Designing a nanobody against an actinomycete cupin domain

The target is a cupin domain from Actinomycetes, a member of a family built around a small β-barrel. The site under study is a group of its strands and the loops that adjoin them.

Target sequence: MGRRISGGNSLEIWRLRLPPNTSVEGVPHAPGTNEHLLVAAGRLTAGPTNDPRELAAGDLLAFAGDAPHTYRTTKTAADVTVVIASPVQT

Starting nanobody sequence: QVQLVESGGGSAQPGGSLRLSCAVSGSKSDVLALGWFRQAPGKQRELVARIRTSDGSTNYADSVKGRFTISRDNGWNTVYLQSNSLKPEDSAVYYCNVYSRLPIGGSRIHYWGQGTQVTVSS

A model of the two together, with the target as the first chain:
Amino acid sequence: MGRRISGGNSLEIWRLRLPPNTSVEGVPHAPGTNEHLLVAAGRLTAGPTNDPRELAAGDLLAFAGDAPHTYRTTKTAADVTVVIASPVQT
Amino acid sequence: QVQLVESGGGSAQPGGSLRLSCAVSGSKSDVLALGWFRQAPGKQRELVARIRTSDGSTNYADSVKGRFTISRDNGWNTVYLQSNSLKPEDSAVYYCNVYSRLPIGGSRIHYWGQGTQVTVSS
């Protein structure tokens, strides 16, 4: 995990490898947080819990990270980079 | 990350018993709970039983209390579900589940097995 403050935002950058048959419960982050997923390999379903999208290698999804969100795999593993951009408070 | 393999499913008569096992491999340092869920055709997946790693406390669905018992070995390498006094309504695919901490933003992760069928004759 890397953390950096830039342009009034805190950035967290994660590399996740999700095995098959896995689901992640994304806890809502601070108000105004945006989350970006870049799929490096495999396939997954990700995004807001009420409107997740299917993604494959090379896809990028951005969504509001301050609401419930999810990542899920079924048959294949997925390798993703996650960028969480949160407003710096004060 | 963890890998799960269920076994012990099959057919039973009403009043019979089955013992489900789940082999859990991989790192367990972030595991918060282990358990069993089930899903019957046309129904949503439901919790059957779970055991928390912090204090060993257990939770059961009301429909299985007194009949099913969850247990584990000392190393958390195997989780069991002893399913007694089986009824036709217990027929479902049973999934082993591991619930873990994921450091990204305080998120939680569910690892699921592929499922093992339990069929209780009507």
């Amino acid at each position: 995990m890397g953390r950096r403050i830039s342009g009034g935002n805190s950035l967290e950058i994660w590399r996740l490898r999700l095995p098959p048959n896995t689901s992640v419960e994304g806890v809502p982050h601070a108000p105004g947080t945006n989350e970006h997923l870049l799929v490096a390999a495999g396939r997954l379903t990700a995004g807001p819990t009420n409107d997740p999208r299917e993604l494959a290698a090379g896809d990028l999804l951005a969504f509001a990270g301050d609401a419930p969100h999810t990542y899920r795999t079924t048959k294949t593993a997925a390798d993703v980079t996650v960028v969480i951009a949160s407003p710096v408070q004060t | 990350q963890v890998q799960l393999v269920e076994s012990g499913g099959g057919s039973a008569q009403p009043g019979g018993s089955l013992r489900l096992s789940c082999a859990v491999s991989g790192s367990k340092s972030d595991v918060l709970a282990l358990g069993w869920f089930r899903q019957a055709p046309g129904k949503q997946r439901e919790l059957v039983a779970r055991i928390r790693t912090s204090d060993g406390s257990t939770n059961y669905a009301d429909s299985v209390k007194g009949r099913f018992t969850i247990s584990r070995d000392n190393g958390w390498n195997t989780v069991y579900l002893q399913s007694n006094s089986l009824k036709p309504e217990d027929s479902a695919v049973y999934y082993c589940n591991v619930y873990s901490r994921l450091p990204i933003g305080g998120s939680r992760i569910h690892y699921w097995g592929q499922g093992t069928q339990v069929t209780v004759s009507s």

Numbering runs sequentially along each chain, with no antibody scheme applied. The structures described here are computational predictions, and every outcome is judged from the modelled interface rather than measured.

The starting binder engages mainly through CDR3. Its Leu102, Pro103 and Ile104 cover a hydrophobic patch around the target's Trp14 and Leu16, while its Arg108, His110 and framework Trp112 form backbone hydrogen bonds with the target's Glu25, Ser23 and Asn21, respectively. Each variant is made from the running best and compared with it.

Variant 1. Looking at Y111Q, the predicted binding verdict is unfavorable. The binder's Tyr111, in CDR3, rests against the target's Pro19 and Thr22, whereas glutamine only brushes these and Asn21. A flat ring probably covers proline better than a flexible polar chain can. The starting design remains the running best.

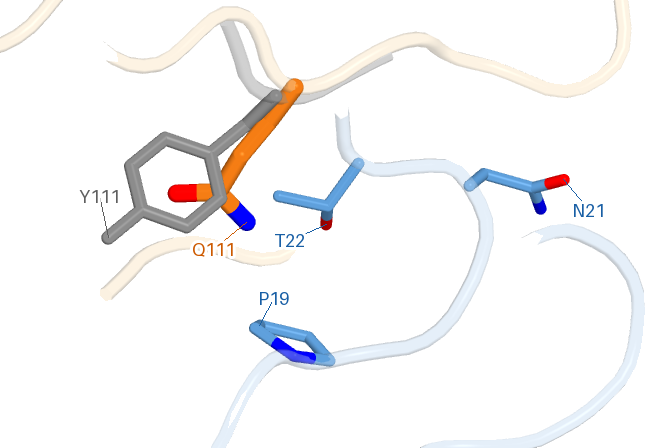
Y111Q beside target Pro19, Asn21 and Thr22, with the old side chain gray, the new one orange and target residues blue. Here and below, any dashes link polar atoms that lie close in one sampled model; the description keeps to bonds found in a majority of the models.

Variant 2. If Y99S/L102F is made, binding is predicted to be better. In CDR3, Ser99 gives up the tyrosine's hydrogen bond to the target's Glu25. Phe102 keeps the leucine's contacts with target Leu16 and Val24 and also reaches Leu18 and Tyr71, while the binder's Ser107 gains a hydrogen bond to the target's Val27 backbone. Fuller hydrophobic packing is a plausible cause, though neither mutation is tested alone. Both are carried forward.

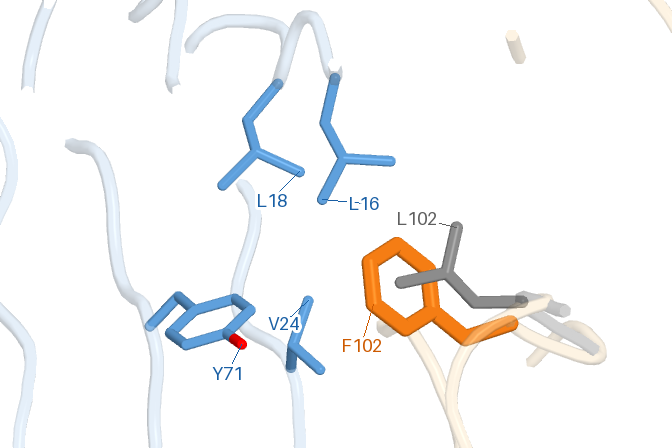
L102F among target Leu16, Leu18, Val24 and Tyr71.

Variant 3. Owing to F102Y/Y111G, the modelled complex weakens greatly. No reliable binding pose emerges, so there are no new contacts to read. The pair adds a hydroxyl to the hydrophobic patch and removes the ring covering the target's Pro19 and Thr22, and either could contribute. Neither is kept.

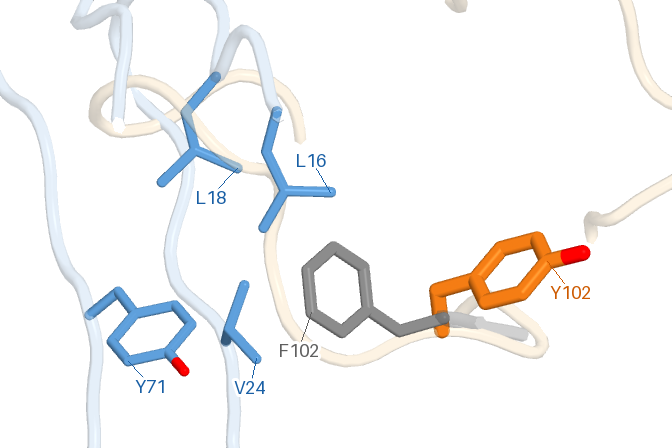
F102Y near target Leu16, Leu18, Val24 and Tyr71, with the variant laid onto the earlier design's pose.

Variant 4. The predicted interaction between the target and the I104L variant suffers. Ile104 lies against the target's Trp14 and Val82; leucine keeps Trp14 but exchanges Val82 for Tyr71 and Ile84. The two side chains are equally large and similarly hydrophobic, so the position of the branch seems to matter, although the contacts alone do not explain the loss. Isoleucine stays.

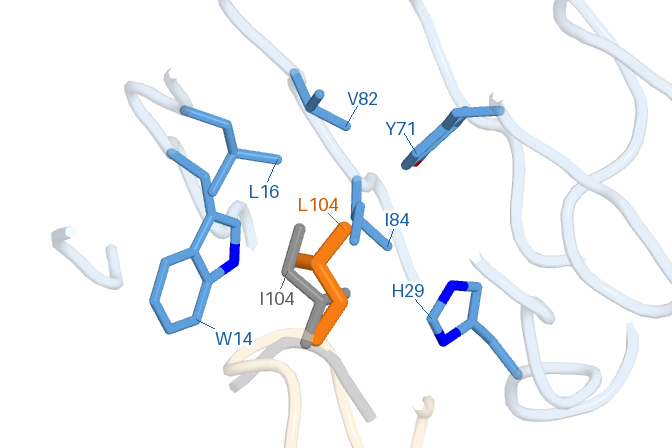
I104L with target Trp14, Leu16, Tyr71, Val82 and Ile84.

Variant 5. For G105I/I109L, the computed verdict is neutral. Position 105 of CDR3 only grazes the target with either residue. Leu109 retains the isoleucine's contact with target Thr22 but loses Val24. Elsewhere, the binder's Pro103 gains target Leu16, while Phe102 loses Tyr71 and Ser107 loses its bond to Val27. The running best is unchanged.

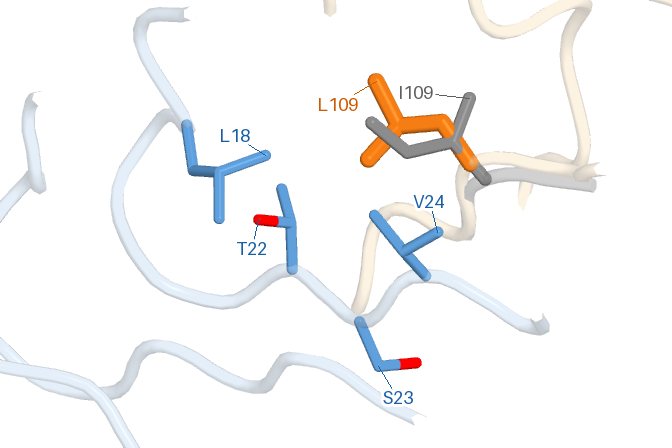
I109L beside target Leu18, Thr22, Ser23 and Val24.

Variant 6. With S107Y, binding is expected to be better. The binder's serine forms hydrogen bonds to the backbone of target Glu25 and Val27. Tyrosine instead lies along the target from Val24 to Val27, packs against His29, His69 and Tyr71, and forms hydrogen bonds with His29, Glu35 and His69. This pocket appears to suit a large ring with a polar tip. The binder's Pro103 also gains target Leu16, though Phe102 loses Tyr71. This becomes the running best.

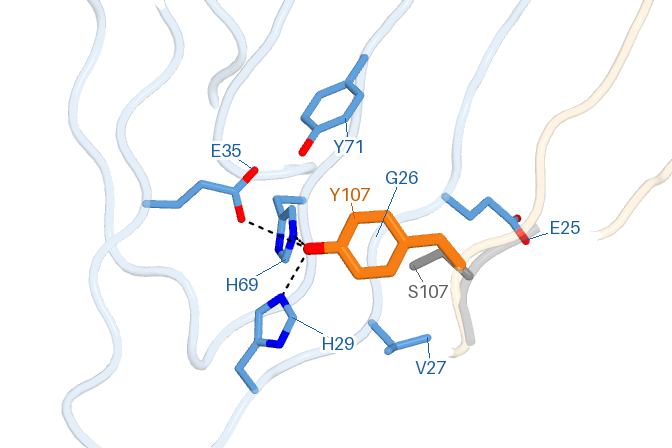
S107Y among target Glu25, Gly26, Val27, His29, Glu35, His69 and Tyr71.

Variant 7. Owing to I104L/G105D, the predicted complex weakens sharply. Leu104 holds only the target's Trp14, where isoleucine also reaches Leu16 and Ile84, and Asp105 merely skims target His29. The binder's Gly106 gains a backbone hydrogen bond with target Val27, but Tyr107 loses its packing there and Pro103 leaves Leu16. Leucine is already unfavorable alone, and the aspartate's share is unknown. Both are dropped.

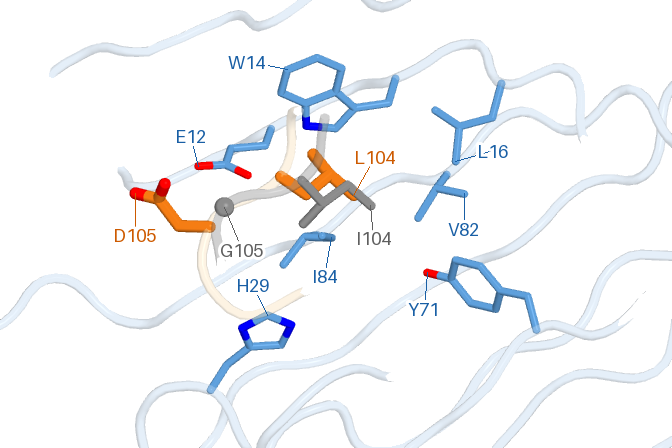
I104L/G105D near target Trp14, Leu16, His29 and Ile84.

Variant 8. The modelled interaction with the F102R/G105V variant suffers badly. Phe102 sits on the target's Leu16 and Val24, but arginine finds no stable contact, and Val105 hardly meets the target. The binder's Pro103, Ile104 and Tyr107 all lose some packing. A charge on a hydrophobic patch is the likely problem, though valine may contribute. Neither is kept.

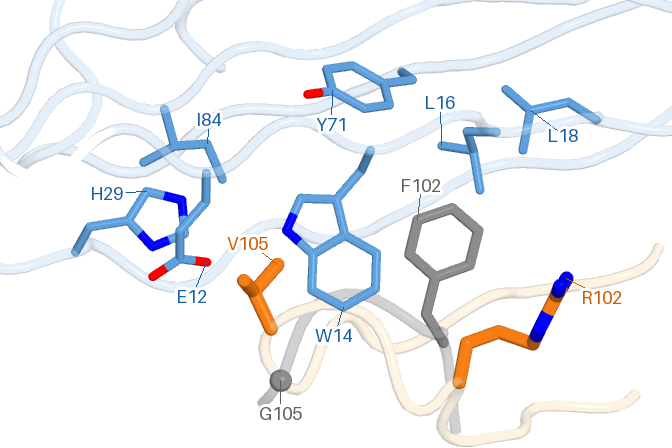
F102R/G105V near target Trp14, Leu16, Leu18, His29 and Tyr71.

Variant 9. Looking at P103F/H110S, the predicted verdict is strongly unfavorable. In the running best, Pro103 covers the target's Trp14 and Leu16, while His110 pairs with the Ser23 backbone and leans on Glu25. The variant has no dependable pose, so the loss cannot be traced to a particular contact or to either mutation. Both are discarded.

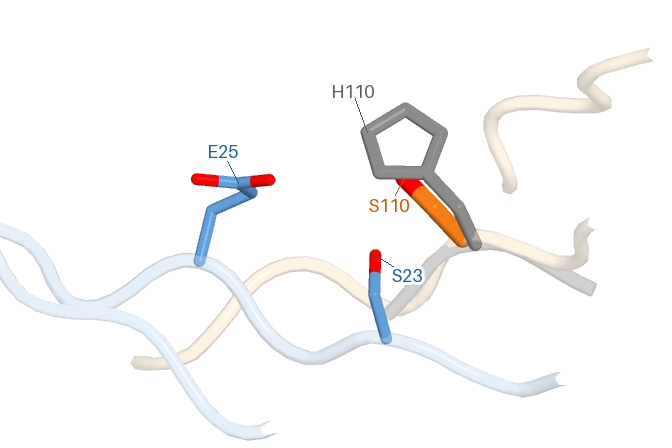
H110S beside target Ser23 and Glu25.

Variant 10. If F102Y is made alone, binding is predicted to be poorer. Tyrosine touches the same target residues as phenylalanine, Leu16 and Val24, so the contacts offer no explanation. One inference is that its hydroxyl sits in nonpolar surroundings without a partner. Phe102 stays.

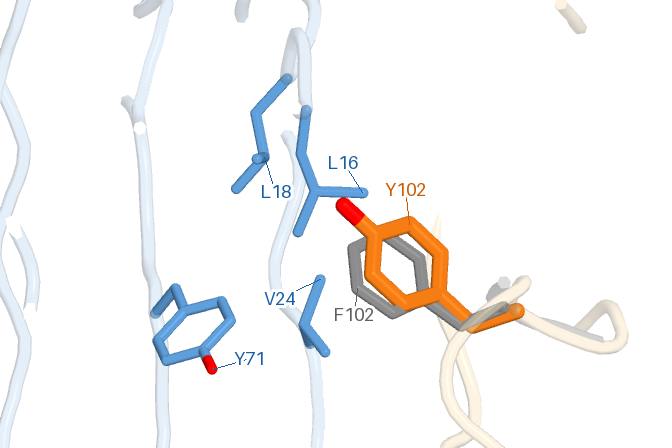
F102Y among target Leu16, Leu18, Val24 and Tyr71.

Variant 11. Owing to L34K/S99Y, the modelled complex strengthens. Position 34, in CDR1, makes no lasting target contact as leucine or lysine. Restoring Tyr99 restores its hydrogen bond to the target's Glu25, which serine is probably too short to reach. The binder's His110 also bonds to Glu25, and Phe102 regains target Tyr71. The credit cannot be divided, and both mutations enter the running best.

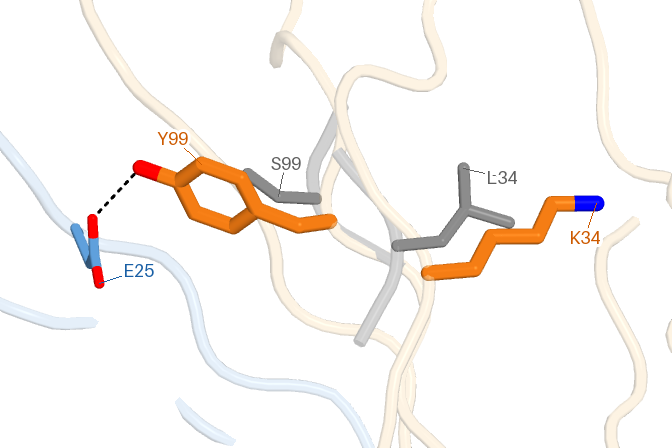
L34K/S99Y with target Glu25.

Variant 12. The predicted interaction with the P103F variant suffers heavily. Phenylalanine keeps the proline's contact with target Trp14 but loses Leu16. The binder's Tyr99, Phe102 and Ile104 also lose their holds on target Glu25, Tyr71 and Leu16, respectively. Such scattered losses suggest that the compact, rigid proline helps shape CDR3. It is retained.

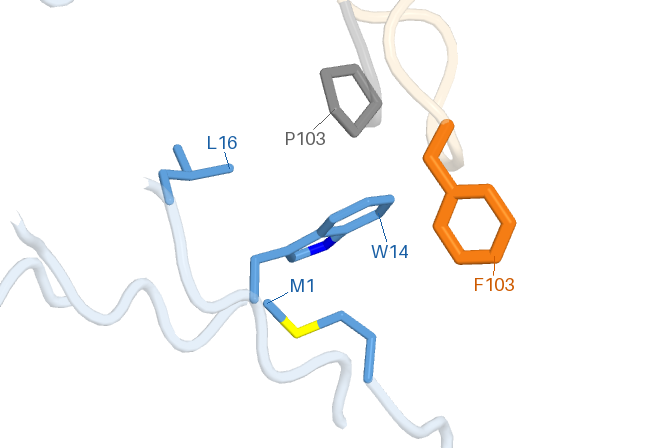
P103F near target Met1, Trp14 and Leu16.

Variant 13. For G105S, the computed verdict is neutral. Serine, like glycine, only brushes the target's Val27, consistent with a position at the margin of the interface. The running best keeps glycine.

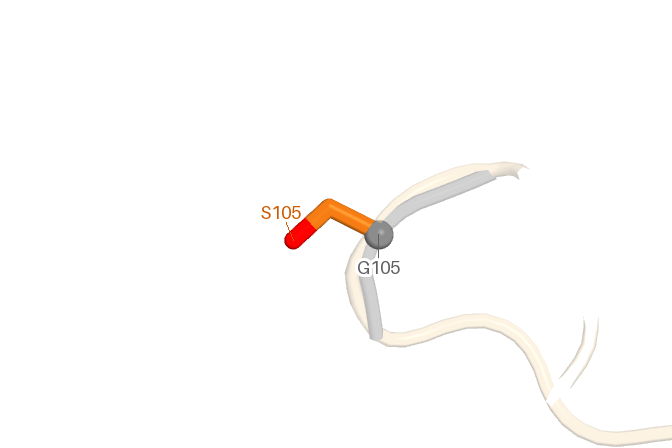
G105S, with no target residue close enough to be drawn.

Variant 14. With Y99F/Y107N, binding is expected to be poorer. Phe99 lacks the hydroxyl that bonds to the target's Glu25. Asn107 lies on target Glu25 and Gly26 and bonds to the Val27 backbone, but gives up the tyrosine's hydrogen bonds to His29, Glu35 and His69. The binder's Ile104 gains target Val82 as Pro103 loses Leu16. Vacating the pocket probably matters most, given variant 6, though this pair cannot prove it. Both tyrosines stay.

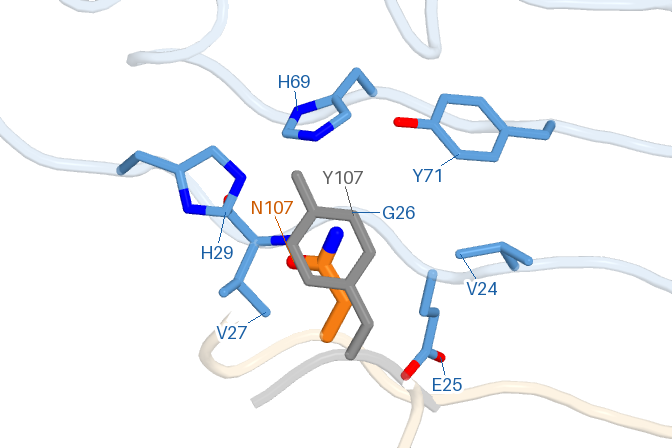
Y107N near target Glu25, Gly26, Val27, His29, His69 and Tyr71.

Variant 15. Owing to H110L, the predicted complex weakens drastically. His110 pairs with the target's Ser23 backbone and both packs against and bonds to Glu25; with leucine, no trustworthy pose is found. Leucine has the same backbone groups, so the histidine side chain, a polar ring beside an acidic partner, appears to be important. It is retained.

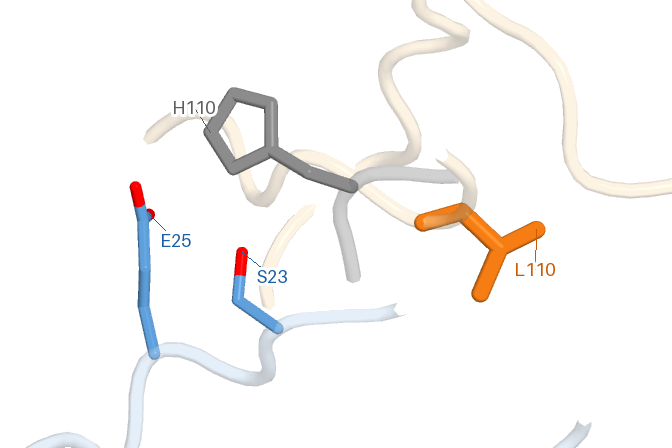
H110L beside target Ser23 and Glu25, with the variant laid onto the earlier design's pose.

Variant 16. The modelled interaction with the K34M/Y99K variant is essentially unaffected. Position 34 still has no steady partner, and Lys99 forms no lasting salt bridge to replace the tyrosine's bond with target Glu25. The binder's Phe102 and Tyr111 also lose target Tyr71 and Pro19, respectively. The contacts do not explain this tolerance, but it cautions against treating Lys34 or Tyr99 as essential. The running best stands.

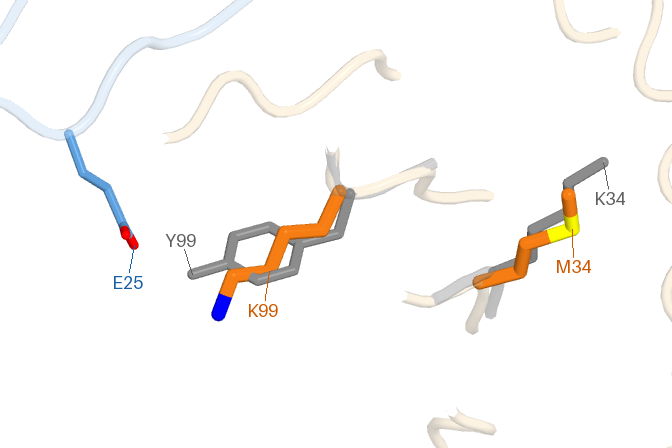
K34M/Y99K with target Glu25.

Variant 17. Looking at I109L alone, the predicted verdict is neutral. As in variant 5, leucine keeps the target's Thr22 and loses Val24, and here the binder's Tyr99 also loses its bond to Glu25. This position seems less particular about branching than position 104. With nothing gained, Ile109 stays.

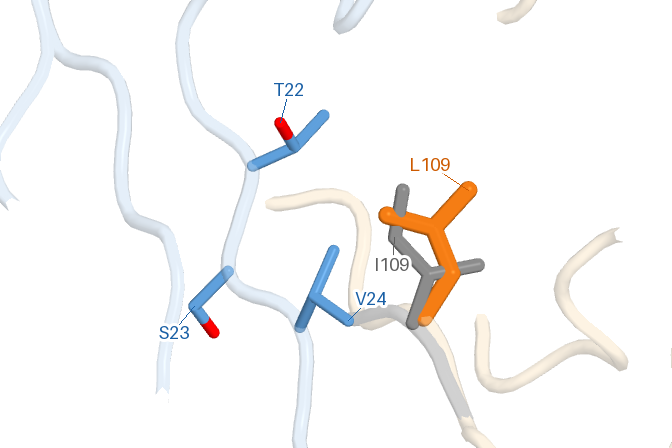
I109L beside target Thr22, Ser23 and Val24.

Variant 18. If I104L/Y111Q is made, binding is predicted to be much poorer. Leu104 loses the target's Leu16 and Ile84, keeping Trp14, and Gln111 only skims the Pro19 and Thr22 surface that tyrosine covers. The binder's Tyr99 loses target Glu25, and Phe102 loses Val24 and Tyr71. Each mutation is unfavorable alone in an earlier design, so their costs plausibly combine. Neither is kept.

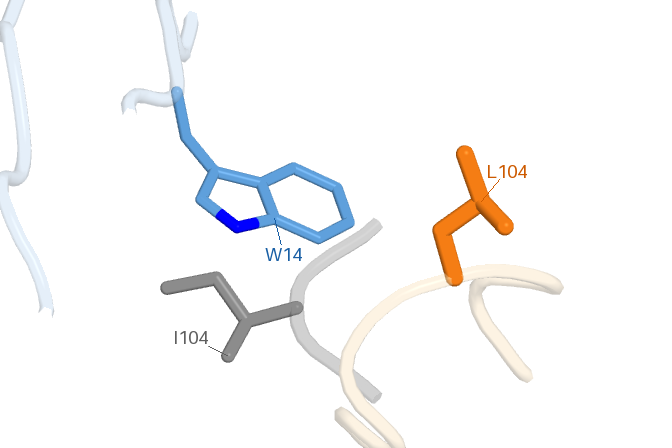
I104L beside target Trp14, with the old binder laid onto the new pose.

Variant 19. Owing to P103F/G106T, the computed complex weakens severely. Phe103 adds target Ile84 to the proline's Trp14 and Leu16, and Thr106 packs against Val27, which glycine only grazes. Yet the binder's Tyr99, Phe102 and Ile104 suffer the same losses as in variant 12. Local gains apparently do not repay the disturbance of their neighbors, and the pair is dropped.

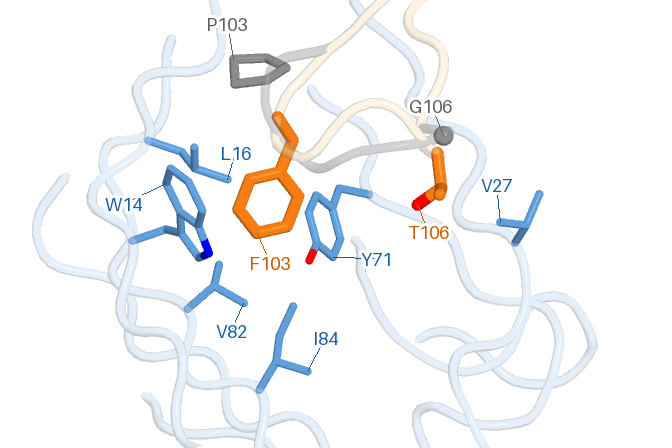
P103F/G106T near target Trp14, Leu16, Val27 and Ile84.

The best design overall is variant 11, which differs from the start by L34K/L102F/S107Y, with Tyr99 restored. It is predicted to bind far better than the starting design, and its interface is modelled with confidence.

Final nanobody sequence: QVQLVESGGGSAQPGGSLRLSCAVSGSKSDVLAKGWFRQAPGKQRELVARIRTSDGSTNYADSVKGRFTISRDNGWNTVYLQSNSLKPEDSAVYYCNVYSRFPIGGYRIHYWGQGTQVTVSS

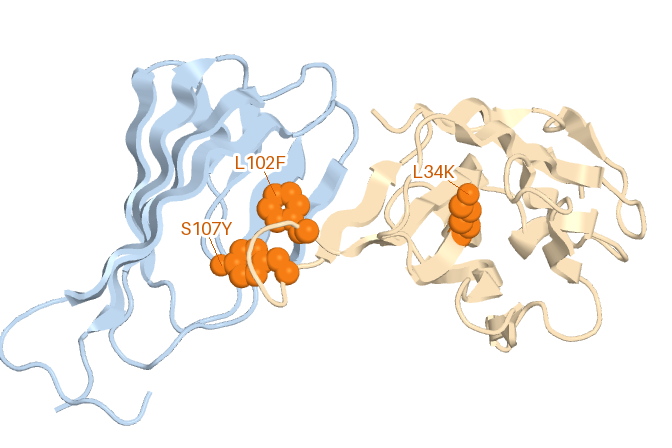
The whole final complex, with the target pale blue, the binder pale orange and side chains that differ from the start as orange spheres.

For this target, the predictions favor a CDR3 that covers the hydrophobic strand surface, fills the neighboring polar pocket and pairs with the exposed backbone. On the binder, that means phenylalanine at 102, proline at 103 and isoleucine at 104 over the target's Trp14, Leu16, Val24 and Ile84. It means tyrosine at 107, reaching target His29, Glu35 and His69, histidine at 110 against Glu25, and tyrosine at 111 over Pro19 and Thr22. The backbone pairing of the binder's Arg108, His110 and Trp112 persists from start to finish and looks worth preserving.

The predictions allow more freedom at binder positions 34 and 99, accept serine at 105, and accept either isoleucine or leucine at 109. They disfavor a hydroxyl, and probably a charge, at 102, a bulky ring at 103, leucine at 104 or 110, a small side chain at 107, and glutamine in place of the ring at 111.